# Substitutions in a nanobody against a glutaredoxin domain-containing protein

The target is a bacterial glutaredoxin domain-containing protein: MVKLLSLCFLCLSVFAEKVELFYLPGCYWCREVDKVIDEMHVHSKIEFHDISKDRDARIRLVTVGGKPQVPCLFVDNKPMYESREIIDWLKTRWK

The starting nanobody, numbered sequentially along its chain, is: EVQLVESGGGLVQPGGSLRLSCAASRFIFSFLIMYWVRQAPGKGLEWVSEIGAGGGPTKYPDSVKGRFTISRDNAKNTLYLQMNSLRPEDTAVYYCAAIEFIPISSKYRLSEYRGQGTLVTVSS

Backbone model:
Amino acid sequence: MVKLLSLCFLCLSVFAEKVELFYLPGCYWCREVDKVIDEMHVHSKIEFHDISKDRDARIRLVTVGGKPQVPCLFVDNKPMYESREIIDWLKTRWK
Amino acid sequence: EVQLVESGGGLVQPGGSLRLSCAASRFIFSFLIMYWVRQAPGKGLEWVSEIGAGGGPTKYPDSVKGRFTISRDNAKNTLYLQMNSLRPEDTAVYYCAAIEFIPISSKYRLSEYRGQGTLVTVSS
């Protein structure tokens, strides 16, 4: 009984979406996405990957994302490359 | 039109040292991520070291950590790999490689380049 309830609470906490932004400093649309994240105060909800410094992120961007292009937002490992779509997703998700 | 040319390979005894150089041309060198990969006989490519744009963070796999040092001289458009305490298993063709960030429609794409390679043989 108690053990089953503990598993239920763990499952609920595991269902939180993993949101990752792959970016490059100085990229215009990367900055526009970041402005939206700033306006919504959700930096702590997003894992940021600077592809100029993070080799593992660059590999994932190509192998899982499918394009060597930024900005890219991963939501539970599903890539989103269109900047307008990324911005719309962010605004809808944490409205 | 972009070119990476490696040099400094050769035959060296176990425990010895070599310094590899890679001259880069037709890049904005300070924007490049530079790295070394190697291919031992009959094996696939193995990542050996990376240095970020502008001489940022350096990274190494456990197989070479503490023995190899990557560095770059942005004024000379040159990448270096200092290899110390060489072992027979370090025998490989070593390739210099670069990632260039290309602006497209105010986004960025990555383009990757690799040189012809330089052979390092570690043998008695």

All structures and effects on binding here are computed predictions, not measurements.

## Trial 1: phenylalanine 101 to tyrosine

Does changing the binder's phenylalanine 101 to tyrosine reduce its affinity? Yes, predicted affinity decreases. In the binder's CDR3 loop, Phe101 rests against target Leu24, Ile51 and Ser52. The variant cannot be placed reliably, but its added hydroxyl may suit this largely nonpolar patch poorly.

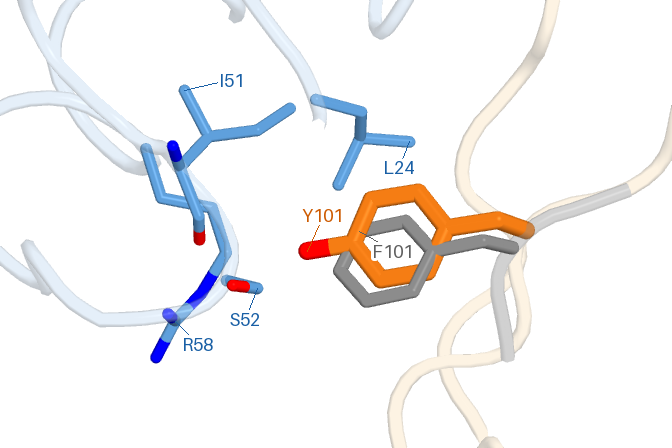
Phenylalanine 101 (old side chain, gray) to tyrosine (new, orange), with target Leu24, Ile51, Ser52 and Arg58 (blue). In every panel, a dashed line is a polar contact in that particular model; only those that persist from model to model count as bonds in the text.

## Trial 2: isoleucine 33 to tyrosine

Does the isoleucine 33 to tyrosine variant hold the target more tightly? Seemingly not; its modelled grip loosens. Ile33, in CDR1, touches target Ser52 and Arg58. Tyrosine's contacts are uncertain, though its ring may be too bulky here.

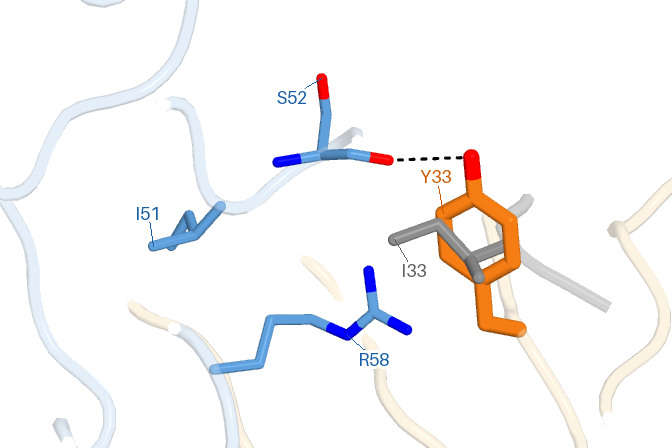
Isoleucine 33 to tyrosine, with target Ile51, Ser52 and Arg58.

## Trial 3: leucine 110 to histidine

Will leucine 110 to histidine let the binder engage more strongly? No, weaker binding is expected. Leu110, in CDR3, nestles among target Ile51, Arg58 and Pro68 and shares a backbone hydrogen bond with that proline. The variant has no dependable pose, but polar histidine plausibly replaces this greasy contact badly.

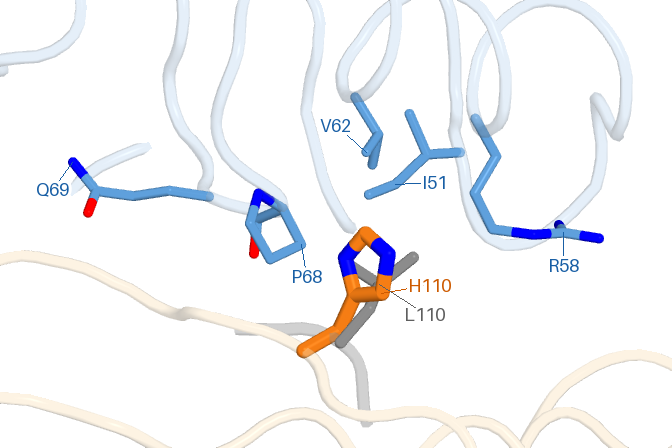
Leucine 110 to histidine, with target Ile51, Arg58 and Pro68.

## Trial 4: tyrosine 108 to valine

Does tyrosine 108 to valine reduce affinity? No, predicted affinity rises greatly, and this variant becomes the parent sequence for further substitutions. In CDR3, valine keeps tyrosine's contacts with target Leu24 and Cys27 and its backbone hydrogen bond to target Val70, and now packs against Val70 too. Binder Arg109 shifts from target Gln69 to Pro68. A compact hydrophobic side chain probably lets the loop settle more snugly.

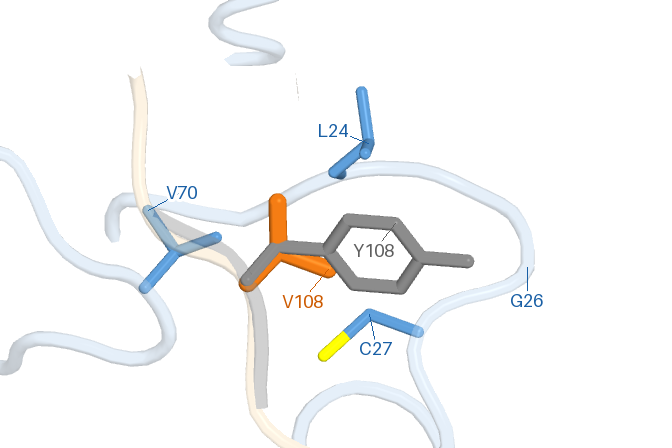
Tyrosine 108 to valine, with target Leu24, Cys27 and Val70.

## Trial 5: serine 106 to threonine, valine 108 to lysine

Does this double variant hold on more tightly? Seemingly not; its predicted grip loosens sharply. In the parent sequence, CDR3's Ser106 touches target Tyr28 and shares a backbone hydrogen bond with Trp29. The variant's placement is unclear. Lysine's charge could be costly in valine's nonpolar site, although threonine may contribute.

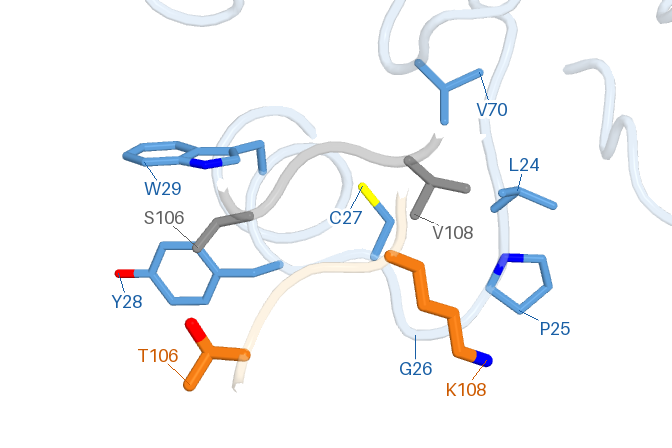
Serine 106 to threonine and valine 108 to lysine, with target Leu24, Cys27, Tyr28, Trp29 and Val70.

## Trial 6: serine 106 to threonine, arginine 109 to glycine

Will these substitutions strengthen engagement? No, computed binding is far weaker. Threonine adds a methyl group near target Tyr28 and Trp29, while glycine removes the side chain of a residue that meets target Pro68. Without a trustworthy pose, crowding and a floppier CDR3 both remain possible explanations.

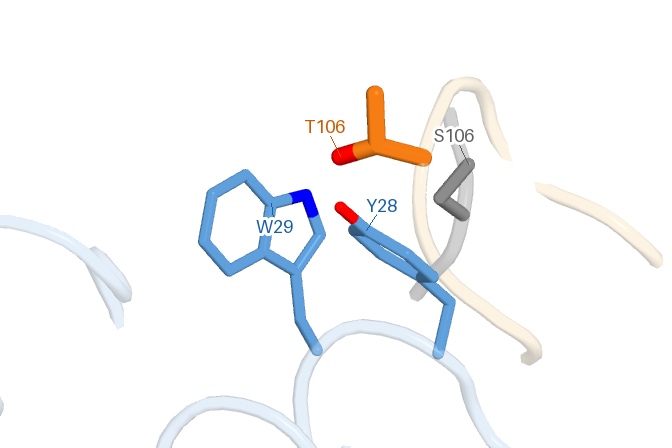
Serine 106 to threonine, overlaid on the parent sequence's pose, with target Tyr28 and Trp29.

## Trial 7: glutamate 50 to tyrosine, lysine 59 to aspartate

Does this CDR2 pair reduce affinity? Yes, predicted affinity falls steeply. Binder Glu50 forms a salt bridge with target Arg58, and binder Lys59 hydrogen-bonds to the backbone of target Lys53. The new contacts are unresolved, but tyrosine lacks the charge and aspartate the side-chain donor, so both interactions are probably lost.

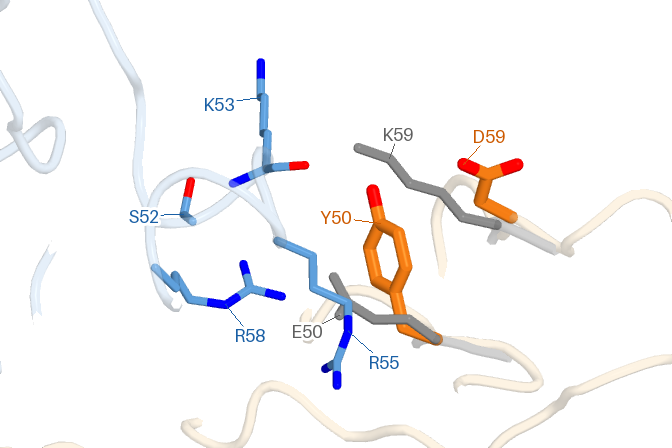
Glutamate 50 to tyrosine and lysine 59 to aspartate, overlaid on the parent sequence's pose, with target Lys53, Arg55 and Arg58.

## Trial 8: isoleucine 99 to leucine, lysine 107 to arginine

Does this CDR3 variant grip more tightly? Seemingly not; its modelled hold is much looser. Ile99 touches target Arg58, while Lys107 lies against target Trp29 and Pro71 and forms a salt bridge with Glu82. Both substitutions preserve chemical character, suggesting a problem of shape, but no reliable pose shows where.

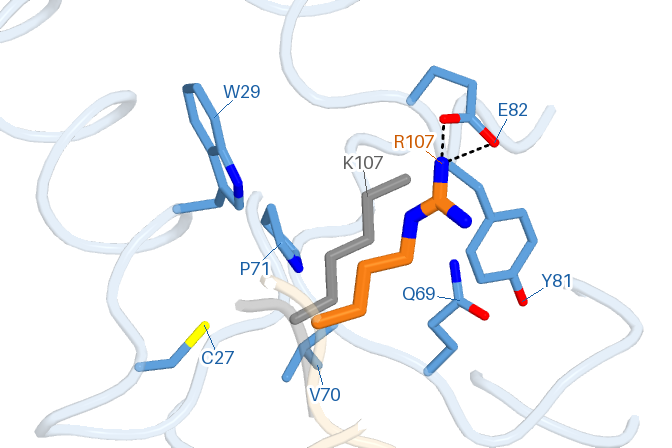
Lysine 107 to arginine, with target Trp29, Pro71 and Glu82.

## Trial 9: phenylalanine 101 to methionine

Will phenylalanine 101 to methionine strengthen engagement? No, binding is predicted to weaken greatly. Methionine's position is uncertain, but a flexible chain may cover target Leu24, Ile51 and Ser52 less well than a flat ring.

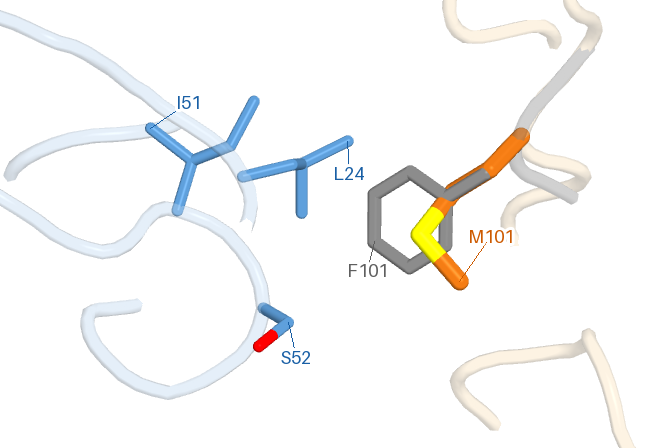
Phenylalanine 101 to methionine, with target Leu24, Ile51 and Ser52.

## Trial 10: valine 108 to isoleucine

Does valine 108 to isoleucine lower affinity? Yes, computed affinity drops sharply. The variant cannot be positioned with confidence. Since isoleucine adds just one carbon, the space beside target Leu24, Cys27 and Val70 may be closely matched to valine.

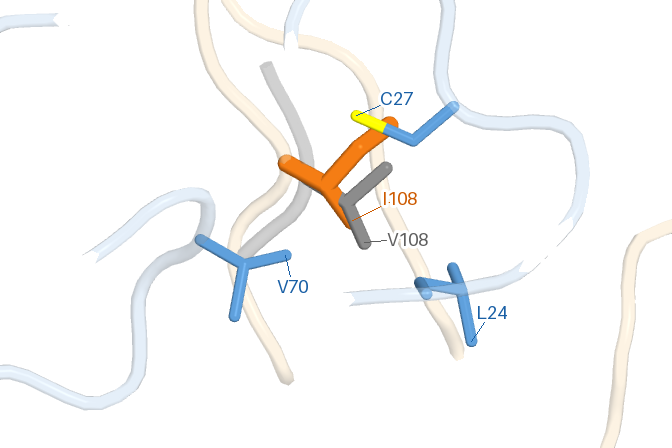
Valine 108 to isoleucine, with target Leu24, Cys27 and Val70.

## Trial 11: leucine 32 to serine, lysine 107 to glycine

Does this variant hold the target more tightly? Seemingly yes; its predicted grip is far tighter, and it becomes the parent sequence. CDR1 position 32 makes no lasting target contact before or after. Gly107 gives up the salt bridge to target Glu82 and only grazes Cys27, Trp29, Val70 and Pro71.

Nearby, binder Ile104 now packs against target Gln69, Ser106 hydrogen-bonds to that glutamine, and the Ser105 backbone bonds to target Trp29. Ser106 loses target Tyr28 and Trp29, and Val108 stops packing against target Val70. Glycine's flexibility may permit this rearrangement, though Ser32 could share the credit.

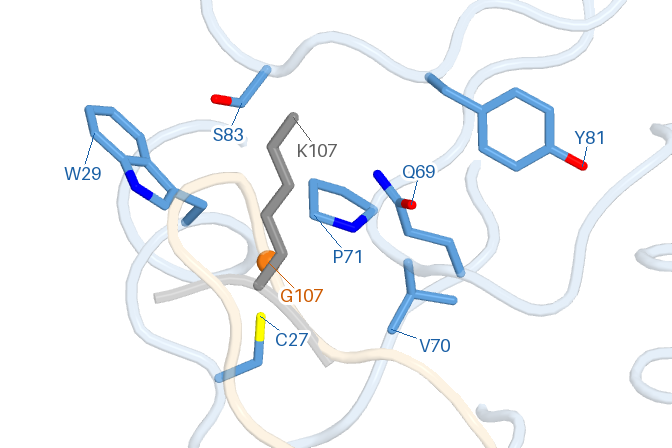
Lysine 107 to glycine, with target Cys27, Trp29, Gln69, Val70 and Pro71.

## Trial 12: valine 108 to tryptophan, leucine 110 to methionine

Will this pair let the binder engage more strongly? No, much weaker binding is expected. Both positions keep their packing partners and backbone hydrogen bonds, while binder Phe101 loses target Ser52. That small change hardly explains the drop; strain from tryptophan's bulk is one possibility.

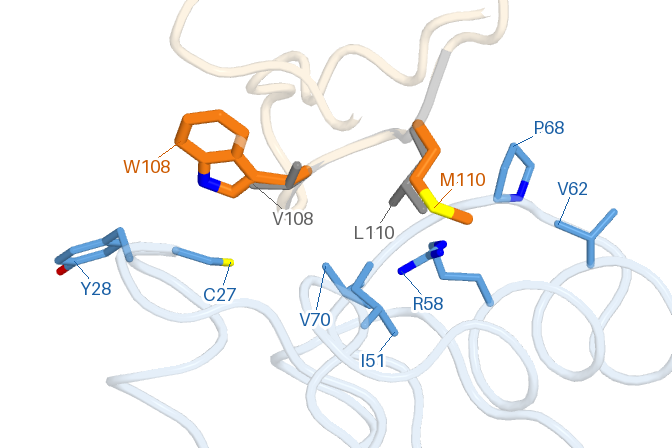
Valine 108 to tryptophan and leucine 110 to methionine, with target Cys27, Ile51, Arg58, Pro68 and Val70.

## Trial 13: proline 57 to valine

Does proline 57 to valine reduce affinity? No, predicted affinity stays about level. Neither residue at this CDR2 position contacts the target consistently, which may explain the tolerance. The parent sequence keeps proline.

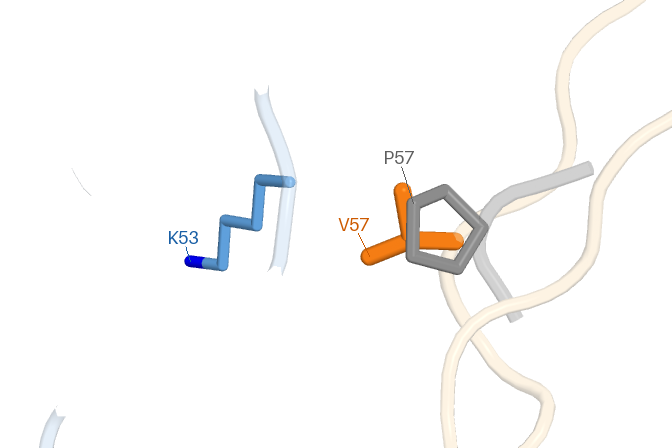
Proline 57 to valine, with target Lys53.

## Trial 14: phenylalanine 101 to methionine, valine 108 to leucine

Does this variant hold on more tightly? Seemingly not; its computed grip slackens greatly. Met101 keeps target Leu24 but loses Ile51 and Ser52, while Leu108 retains valine's contacts. The reduced coverage fits methionine's result in trial 9, though leucine may also cost something.

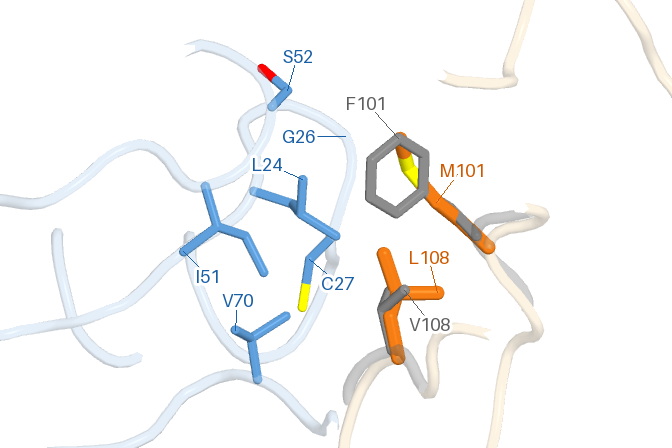
Phenylalanine 101 to methionine and valine 108 to leucine, with target Leu24, Cys27, Ile51, Ser52 and Val70.

## Trial 15: phenylalanine 31 to glutamate, glycine 52 to leucine

Will these substitutions strengthen engagement? Yes, stronger binding is predicted, and both enter the parent sequence. In CDR2, Leu52 reaches target Lys53, whereas glycine has no stable contact. CDR1 position 31 lacks a steady partner either way. Binder Glu50 gains packing against target Arg55, and binder Ile99 loses target Arg58. Leucine against lysine's hydrocarbon stem could explain the gain, as could added negative charge facing a basic surface.

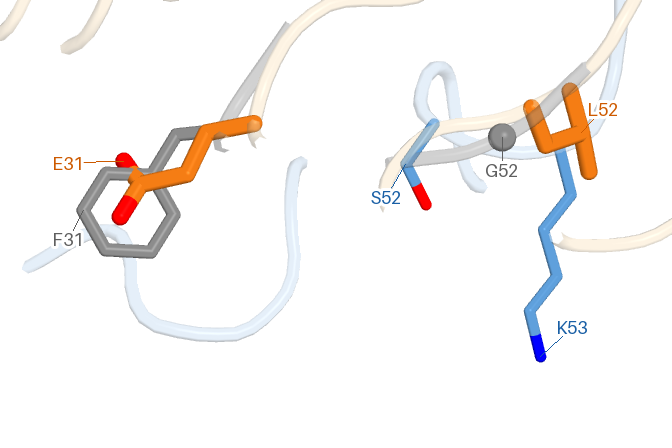
Phenylalanine 31 to glutamate and glycine 52 to leucine, with target Ser52 and Lys53.

## Trial 16: isoleucine 33 to tyrosine, serine 106 to glycine

Does this pair reduce affinity? Yes, modelled affinity falls a long way. Tyr33 still touches target Ser52 and adds a hydrogen bond to its backbone, but loses Arg58. Gly106 forfeits the hydrogen bond to target Gln69 and merely brushes the surface. Binder Ile99 regains target Arg58, while Glu50 loses target Arg55. The lost interactions apparently outweigh the new ones.

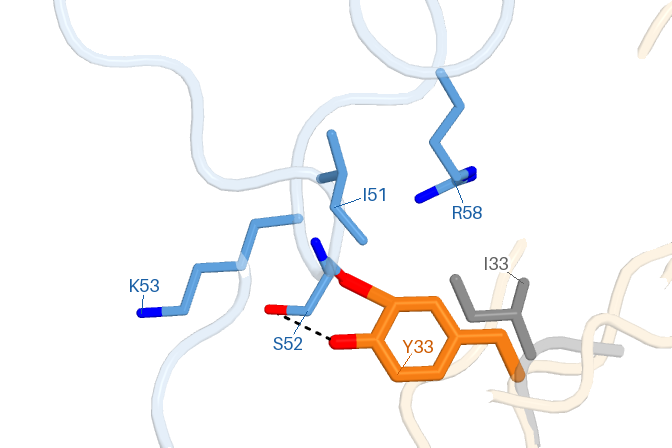
Isoleucine 33 to tyrosine, with target Ser52, Lys53 and Arg58.

## Trial 17: glutamate 50 to aspartate, arginine 109 to glutamine

Does this variant grip more tightly? Seemingly not; its predicted hold loosens. Asp50 keeps the salt bridge to target Arg58 but no longer packs against Arg55, perhaps because it is shorter. Binder Ile99 regains target Arg58. Position 109 only skims target Pro68 and Gln69 either way, although its lost charge could matter.

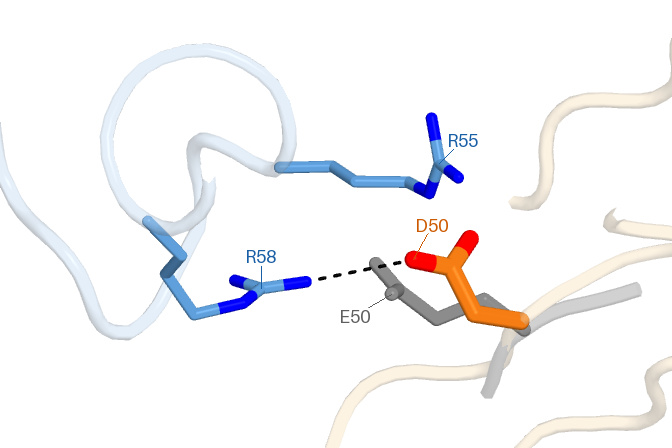
Glutamate 50 to aspartate, with target Arg55 and Arg58.

## Trial 18: isoleucine 33 to leucine, valine 108 to isoleucine

Will this pair let the binder engage more strongly? No, it is expected to bind less strongly. Leu33 has only glancing contact with target Ser52 and Arg58, where isoleucine packs. Ile108 keeps valine's contacts, but binder Glu50 loses target Arg55 and binder Phe101 loses target Ile51. Small changes of shape may be nudging other residues out of place.

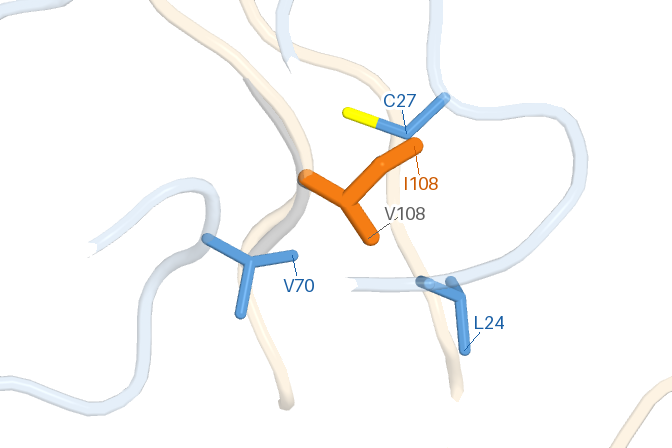
Valine 108 to isoleucine, with target Leu24, Cys27 and Val70.

## What this target wants from a binder

The best design comes from trial 15 and is predicted to bind far better than the start. It carries phenylalanine 31 to glutamate, leucine 32 to serine, glycine 52 to leucine, lysine 107 to glycine and tyrosine 108 to valine.

Its sequence is: EVQLVESGGGLVQPGGSLRLSCAASRFIFSESIMYWVRQAPGKGLEWVSEILAGGGPTKYPDSVKGRFTISRDNAKNTLYLQMNSLRPEDTAVYYCAAIEFIPISSGVRLSEYRGQGTLVTVSS

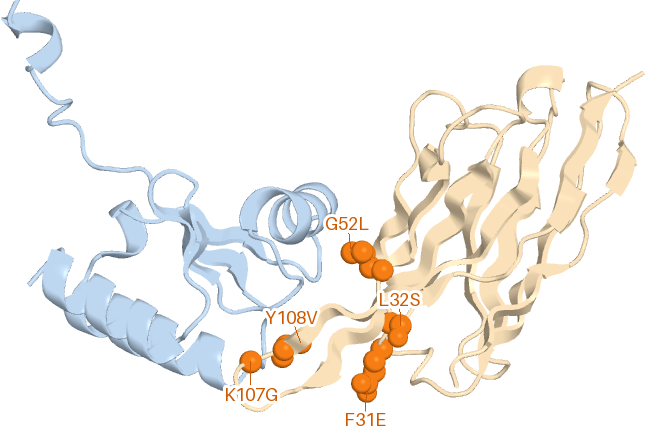
The final complex, with the target pale blue, the binder pale orange and side chains that differ from the start as orange spheres.

The predictions favor closely fitted nonpolar side chains in CDR3: aromatic Phe101 on target Leu24, Ile51 and Ser52, small Val108 on target Leu24 and Cys27, and Leu110 on target Ile51, Arg58 and Pro68. Backbone hydrogen bonds to target Val70 and Pro68 anchor this loop. Binder Gly107, tested only alongside Ser32, accompanies a favored arrangement in which binder residues 104 to 106 meet target Gln69 and Trp29.

At the target's basic patch of Lys53, Arg55 and Arg58, the predictions favor the binder's branched Ile33, long acidic Glu50 and hydrophobic Leu52, the last tested only with Glu31. Framework Trp47 adds packing against target Arg55.

They disfavor tyrosine at binder position 33, tyrosine or methionine at 101, histidine at 110, and every variant tried with something larger than valine at 108, where even one extra carbon is predicted to be costly.